# Tuning a minibinder against FliS

The target is the bacterial flagellar secretion chaperone FliS.

Target sequence: MKYPKGIKAYKNTAVGTADQKDLILICYDEALKSLQVGKECYLRKEFEEKARQFIRAQDFISELLCSLNMQAGGEIARNLSAIYKFCLQHIVQGDVSGNMRAIDDIIKMLLELRSAWAQLDMRSQVESRPEEVTGEAREFSVGA

Starting binder sequence: MKKLSRKERLKRFLRRRLDGDSDSRSRSRYYTQYYIADADDDFSVDDFKEYVKAMYDALKNKKSPKLLLDIL

In silico complex, binder last:
Amino acid sequence: MKYPKGIKAYKNTAVGTADQKDLILICYDEALKSLQVGKECYLRKEFEEKARQFIRAQDFISELLCSLNMQAGGEIARNLSAIYKFCLQHIVQGDVSGNMRAIDDIIKMLLELRSAWAQLDMRSQVESRPEEVTGEAREFSVGA
Amino acid sequence: MKKLSRKERLKRFLRRRLDGDSDSRSRSRYYTQYYIADADDDFSVDDFKEYVKAMYDALKNKKSPKLLLDIL
């Protein structure tokens, strides 16, 4: 009983223990997955599922936009807001016109943004303490 | 009157979507229509590249890592 049910439980457990960065990365990954599946559906002429997948991608991108802290984020938050609005508009245009190159462009943009946030995860580990390298579990797990 | 944090709102959204619940009459679908209408018609790929570069520069300056986390 672990095939479909286990997948849901695994993802829900990850959400329950995730910090804000991880939750944002999950949103990116789900949006990207829906865009890729929607494009595949378009190519197979599965147009109802294509539309459902592109709407699903829009939902995740809209939530990313809703999650922005416009008060604290200043120009960076405004820039991200502009990027997310562009993505939403471009997805709709690509869907309606059958232009999967527009969908590919959005996929590339979201991948680049995701990479930037993933680097923040690495810097948060370095930023946590200006200490010696001793005592860090990740270094120990590497087996140095 | 309990104010949910941004983190808790995002967790609630993800739980609904990852559980396979296909009912998307959510507020995010309503907001999508407004976001599309409010999109900047002059936005370009060059603007995107400059915005991403600014994010990377903020990451390197150490002044901004806390700010970037707060934006999320």

The structures and binding effects described here, however plausible, are computed predictions rather than measurements.

## Trial 1: R6Q

Introducing R6Q into the starting binder, our first parent, leaves its predicted affinity about the same. In helix 1, binder R6 hydrogen-bonds to the backbone of target S67 and rests against N69. Glutamine gives up both interactions but still touches S67, suggesting that this hydrogen bond is dispensable. The parent stays.

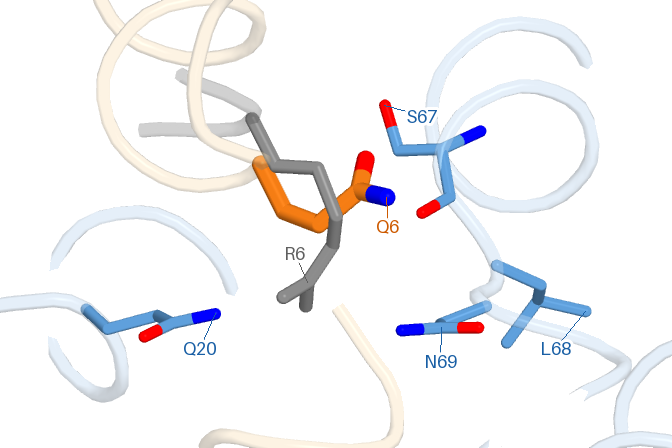
R6Q near target S67 and N69, with the old side chain in gray, the new one in orange and target residues in blue. Throughout, dashed lines are the polar contacts of just the one model drawn; the text goes by what most predictions agree on, which may be fewer bonds.

## Trial 2: L18I/Y35W

Once L18I/Y35W is introduced, the modelled interaction is about as strong as before. Binder position 18, in helix 1, trades target E30 for K8, K11 and N12. In helix 2, tryptophan meets the same target residues as tyrosine did, S62, L65, C66, K85 and L88, so the larger ring finds no new partner. Neither mutation is kept.

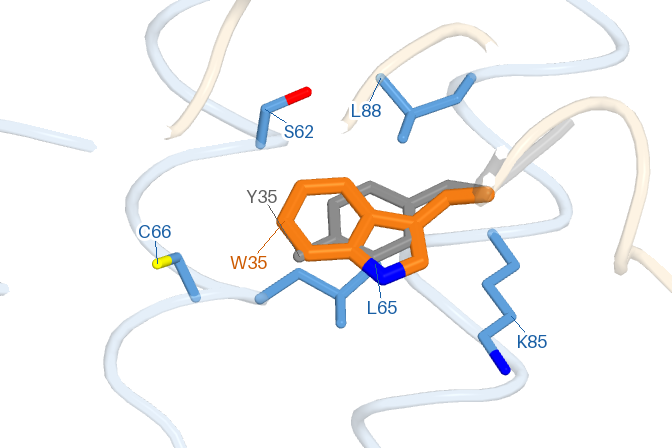
Y35W among target S62, L65, C66, K85 and L88.

## Trial 3: A39N/F48D

In silico, A39N/F48D should sharply lower affinity for the target. The variant cannot be placed reliably, so we reason from the parent. Its loop residue A39 lies against target K85 and Q89, while F48 in helix 3 nestles among target I83, M109, E112 and L113. Aspartate would put a negative charge into a mostly hydrophobic patch beside a glutamate. That is probably costly, though either mutation could be responsible, and both are dropped.

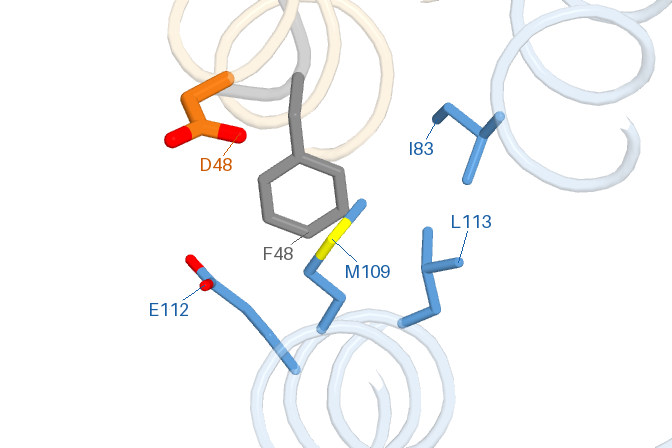
F48D laid onto the parent's pose, with target I83, M109, E112 and L113.

## Trial 4: R29K

Scoring R29K suggests essentially unchanged binding to the target. Arginine and lysine at this helix 2 position both just graze target D59. The swap preserves a long, positively charged side chain, which may be why it matters so little. The parent is retained.

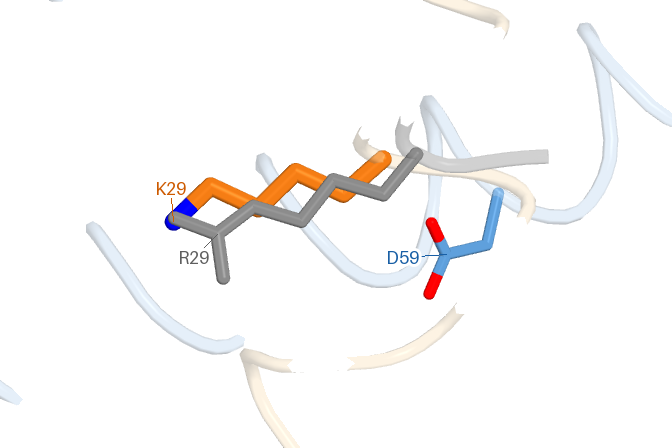
R29K beside target D59.

## Trial 5: D41L/Y56K

When D41L/Y56K is applied, binding is predicted to weaken. Binder loop position 41 only brushes target Q89 with either side chain. In helix 3, Y56 covers target A116 and Q119, whereas lysine reaches only A116. Binder D38 also loses its salt bridge to target K85, and binder Y35 leaves target S62 and L88. These losses could explain the decline, but cannot be assigned to one mutation. Both are discarded.

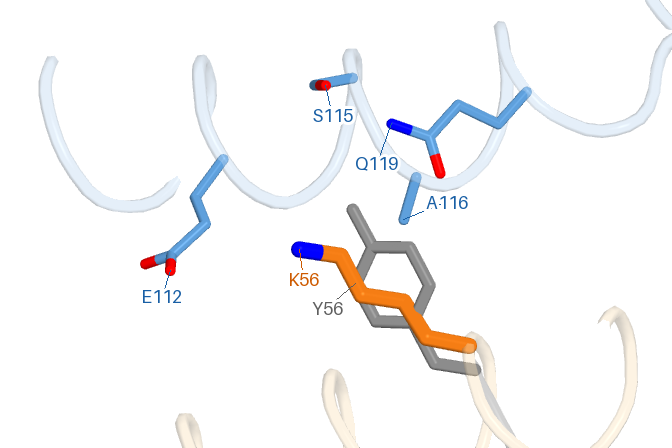
Y56K near target A116 and Q119.

## Trial 6: L18E

Introducing L18E into the binder increases its predicted affinity. The helix 1 leucine sits against the acidic target E30. Glutamate instead lies along target Y10 and K11 and hydrogen-bonds to the backbone of N12. Isoleucine reached a similar region in trial 2, alongside Y35W, without benefit, so the gain plausibly comes from a polar, negatively charged group near the target's lysines. L18E joins the parent.

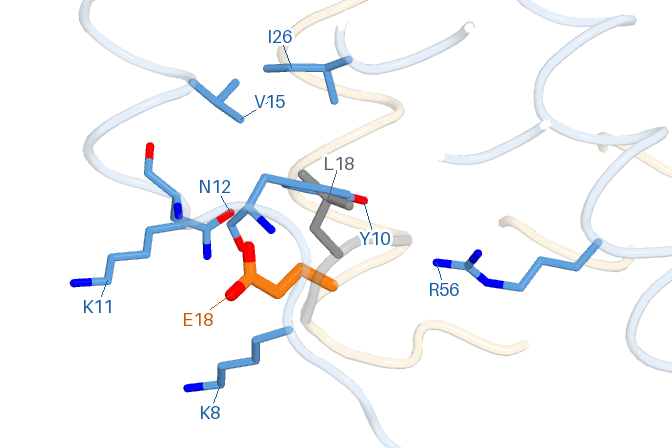
L18E with target K8, Y10, K11 and N12.

## Trial 7: R29I

Once R29I is introduced, the computed interaction weakens. In the current parent, R29 leans on target I55 and hydrogen-bonds to Q58, while isoleucine makes no lasting contact with the target. Since lysine was tolerated earlier, this helix 2 position seems to prefer a long side chain with a polar tip to a short, branched one. Arginine stays.

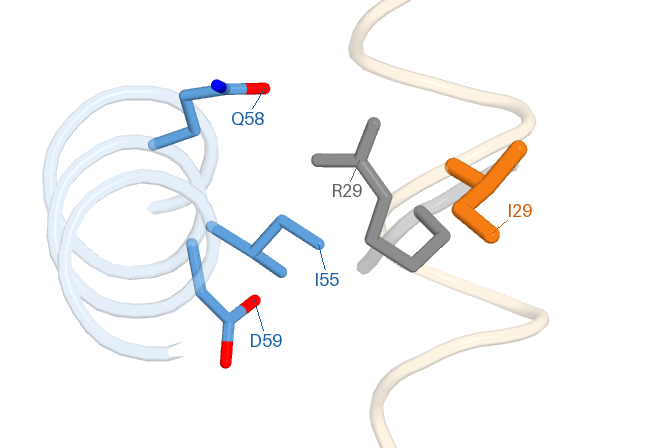
R29I near target I55, Q58 and D59.

## Trial 8: L69R

In silico, L69R should hardly alter affinity for the target. Binder L69, in helix 4, touches target Q20, K21, W117, L120 and M122, and arginine holds none of these steadily. New helix 1 contacts, including a hydrogen bond from binder R6 to target N69, might compensate, or the leucine may contribute less than its surroundings imply. The parent is unchanged.

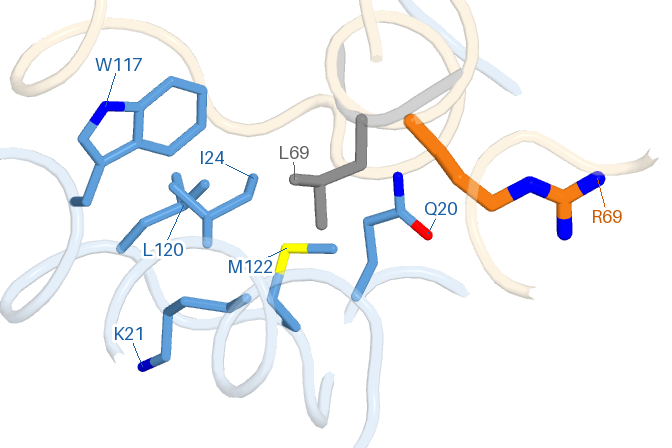
L69R with target Q20, K21, W117, L120 and M122.

## Trial 9: A39I

Scoring A39I suggests much poorer binding to the target. In the parent, this alanine just beyond helix 2 only skims target K85 and Q89, and the variant has no dependable bound structure. A bulky, beta-branched residue may crowd the interface or distort the loop. A39I is dropped, but it cautions us against blaming trial 3 on F48D alone.

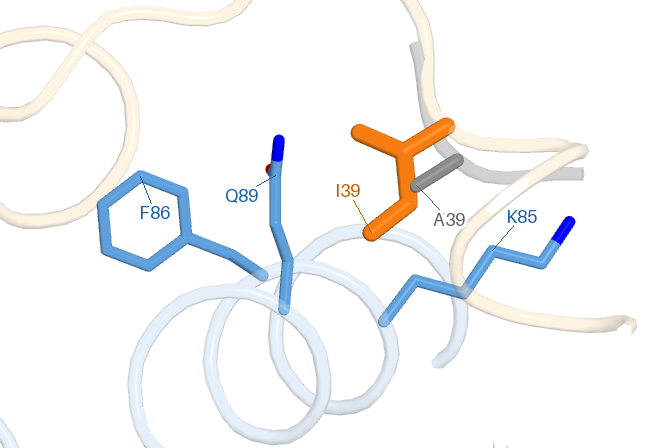
A39I near target K85, F86 and Q89.

## Trial 10: L69Y

When L69Y is applied, binding is expected to remain about the same. Tyrosine leaves the leucine's site around target W117 and L120 to lie against target R129 and hydrogen-bond with it. Together with L69R, this suggests that binder position 69 accepts quite different chemistries. The parent keeps its leucine.

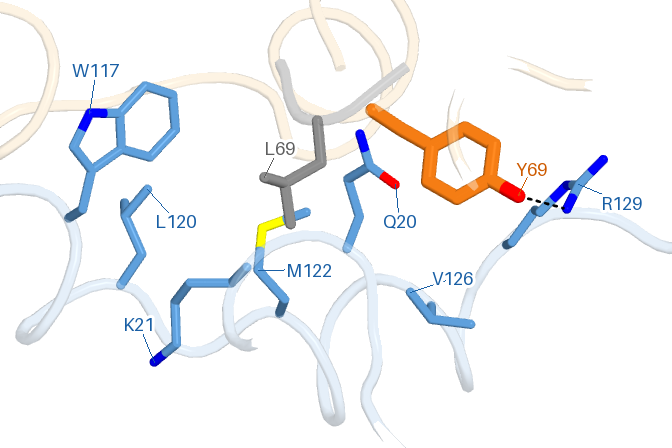
L69Y with target W117, L120, M122 and R129.

## Trial 11: L10F/L14I

Introducing L10F/L14I into helix 1 decreases the binder's predicted affinity. Phenylalanine at position 10 keeps target L23 and S67 and adds C27, E63 and L64. Isoleucine at position 14 keeps target V15 and I26 but loses F60 and Y10, including a backbone hydrogen bond. Either the ring fits poorly despite its reach or the losses at position 14 outweigh it; this trial cannot tell us which. Neither mutation is kept.

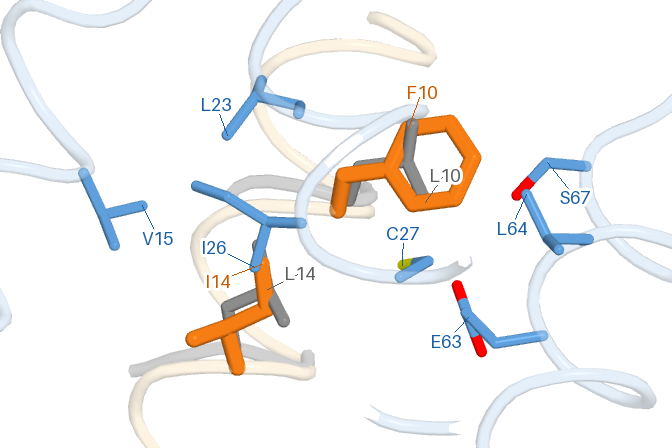
L10F/L14I among target V15, L23, I26, C27, E63, L64 and S67.

## Trial 12: K66R

Once K66R is introduced, the predicted interaction persists at much the same strength. This helix 4 side chain shifts from target M122 to Q125 and V126. With its charge conserved, it appears to exchange one contact site for another of similar value. The parent stays.

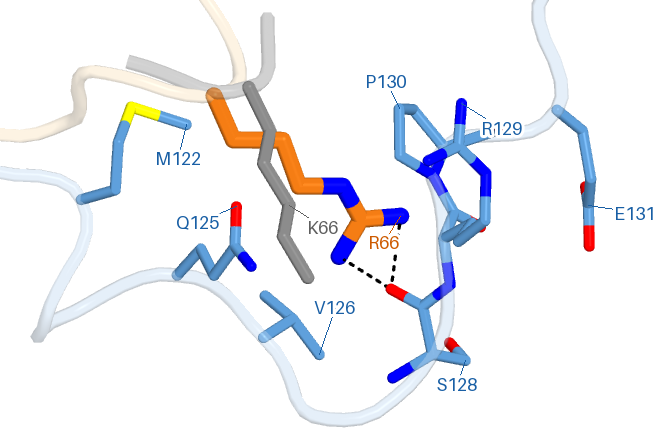
K66R near target M122, Q125 and V126.

## Trial 13: R6E/R15L

In silico, R6E/R15L should greatly lower affinity for the target. Binder position 6 still touches target S67 but loses the hydrogen bond to its backbone and the contact with N69. Position 15 keeps target N12 and adds V15. R6Q shed the same interactions harmlessly, so those losses do not explain the drop. Removing two positive charges from helix 1 while adding a negative one may be unfavorable near target acids such as D19 and E63. Both mutations are discarded.

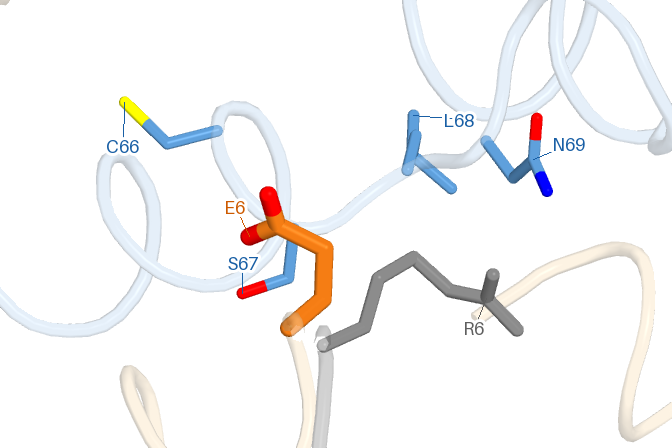
R6E beside target S67 and N69.

## Trial 14: M55V/L72F

Scoring M55V/L72F suggests better binding to the target. In helix 3, valine retains target N79, L80 and L113 and exchanges I76 for I83. At the binder's C terminus, phenylalanine retains target I24 and W117, loses L68, and makes a backbone hydrogen bond to Q20. Both sites remain hydrophobic, so a better fit in shape is a reasonable inference, though neither mutation can take sole credit. Both enter the parent alongside L18E.

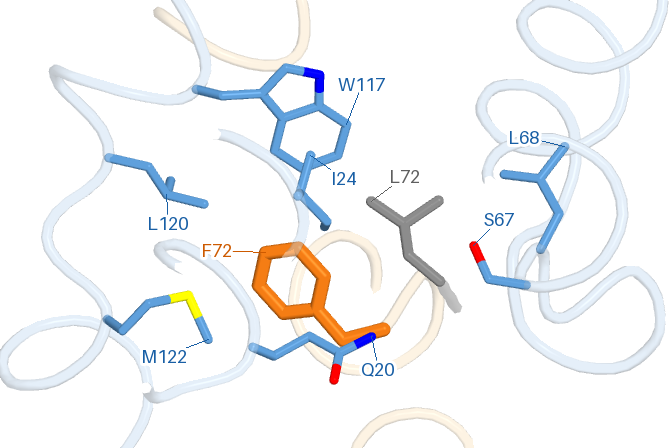
L72F with target Q20, I24, L68 and W117.

## Trial 15: R9T

When R9T is applied, modelled binding stays roughly level. Binder R9, in helix 1, hydrogen-bonds to the backbone of target C66, whereas the shorter threonine merely grazes target E63. As with R6Q, a hydrogen bond from a flexible arginine seems to add little, perhaps because water competes for it. R9T is not carried forward.

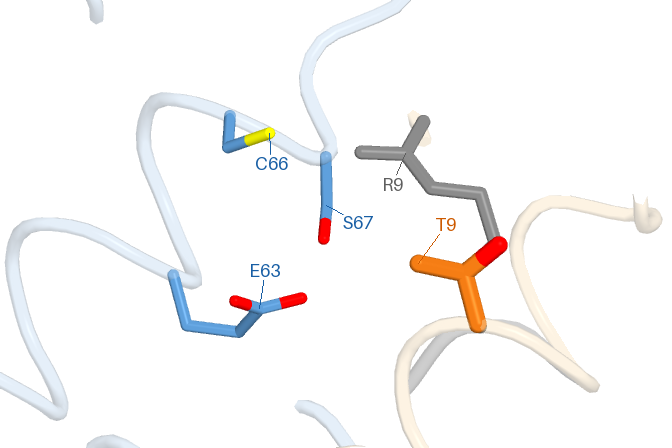
R9T near target E63, C66 and S67.

## Trial 16: L68M

Introducing L68M into the binder raises its computed affinity. Leucine at this helix 4 position reaches only target L120. Methionine keeps that contact and extends to target K21, I24, W117 and M122. Its longer, unbranched side chain can probably bend into this largely hydrophobic surface where leucine cannot. L68M joins the parent.

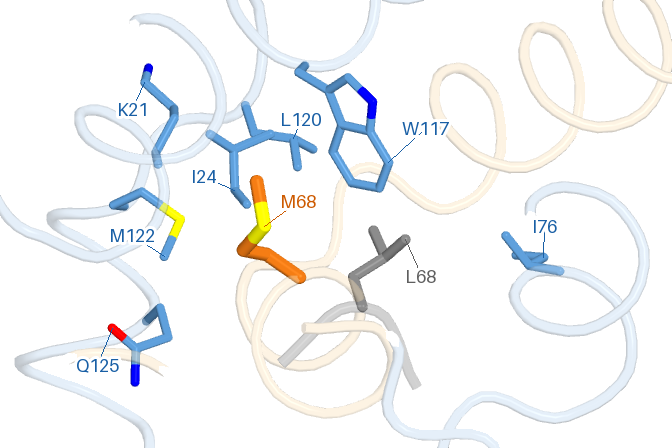
L68M among target K21, I24, W117, L120 and M122.

## Trial 17: D70A

Once D70A is introduced, the interaction is predicted to weaken. Binder D70, in helix 4, shares a backbone-to-backbone hydrogen bond with target G73. Alanine only skims target N69, A72 and G73, and binder M68 loses target I24. Because alanine has the same backbone atoms, the aspartate side chain may help indirectly by positioning this end of the binder. Aspartate stays.

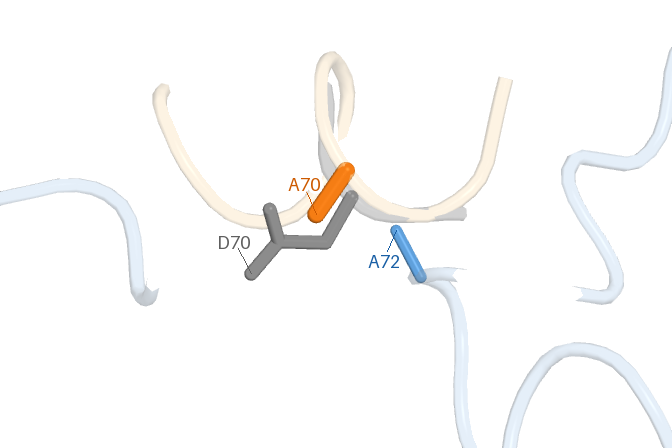
D70A beside target A72.

## Trial 18: R17V/Y31E

In silico, R17V/Y31E should reduce affinity substantially. Binder R17, in helix 1, forms a salt bridge with target D59 and lies on F60, though close to the like-charged R56. Valine keeps only F60. In helix 2, binder Y31 rests on target C66, while glutamate loses that contact and approaches target E63. A lost attraction and a new repulsion could both contribute. The parent stands.

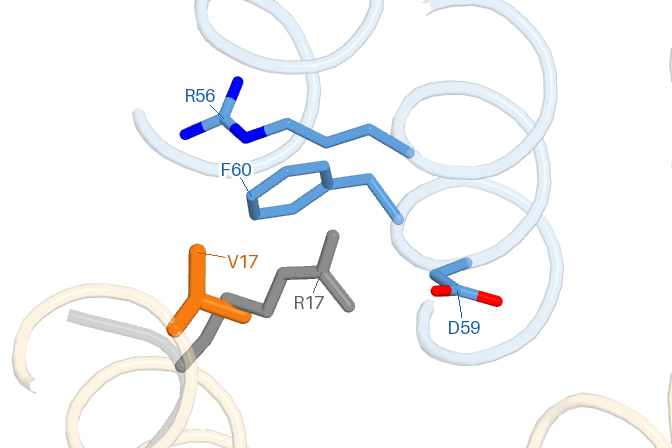
R17V with target R56, D59 and F60.

## The resulting design

The best design carries L18E/M55V/L68M/L72F. It is predicted to bind far better than the starting binder, and its interface is modelled with confidence.

Final sequence: MKKLSRKERLKRFLRRREDGDSDSRSRSRYYTQYYIADADDDFSVDDFKEYVKAVYDALKNKKSPKLMLDIF

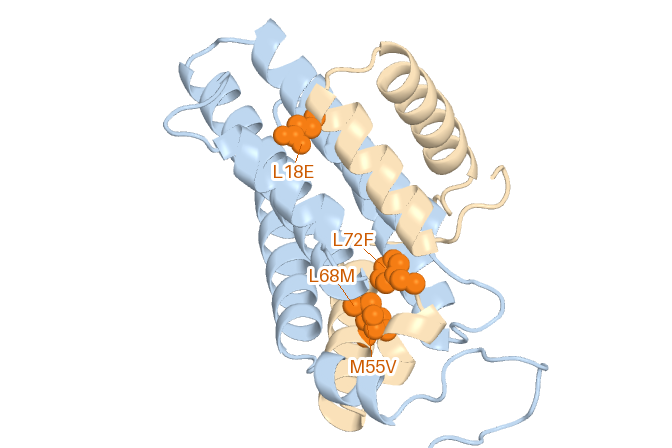
The whole final complex, with the target in pale blue, the binder in pale orange and the side chains changed by L18E/M55V/L68M/L72F as orange spheres.

## What FliS wants from a binder

The predictions favor a broad hydrophobic interface. Binder L10, F13 and L14 cover the region around target L23 and F60, and binder Y35 and I36 meet target L88. In helix 3, aromatic F48 and aliphatic V52 and V55 line the surface around target I83 and L113. Near target I24 and W117, a flexible methionine is favored at binder position 68, and phenylalanine at 72 is favored in combination with valine at 55.

Among polar binder residues, the predictions favor glutamate at 18 near target K11 and N12, a long basic side chain at 29, and aspartate at 70. They are also consistent with preserving the salt bridges from binder R17 and D38 to target D59 and K85, respectively. Binder positions 9, 66 and 69 tolerate the replacements tried.

The clearest change to avoid is replacing the small binder A39 with a bulky residue. Paired mutations also argue, less directly, against acids at binder positions 6, 31 and 48, against exchanging leucines 10 and 14 together, and against giving up the aromatic ring at 56.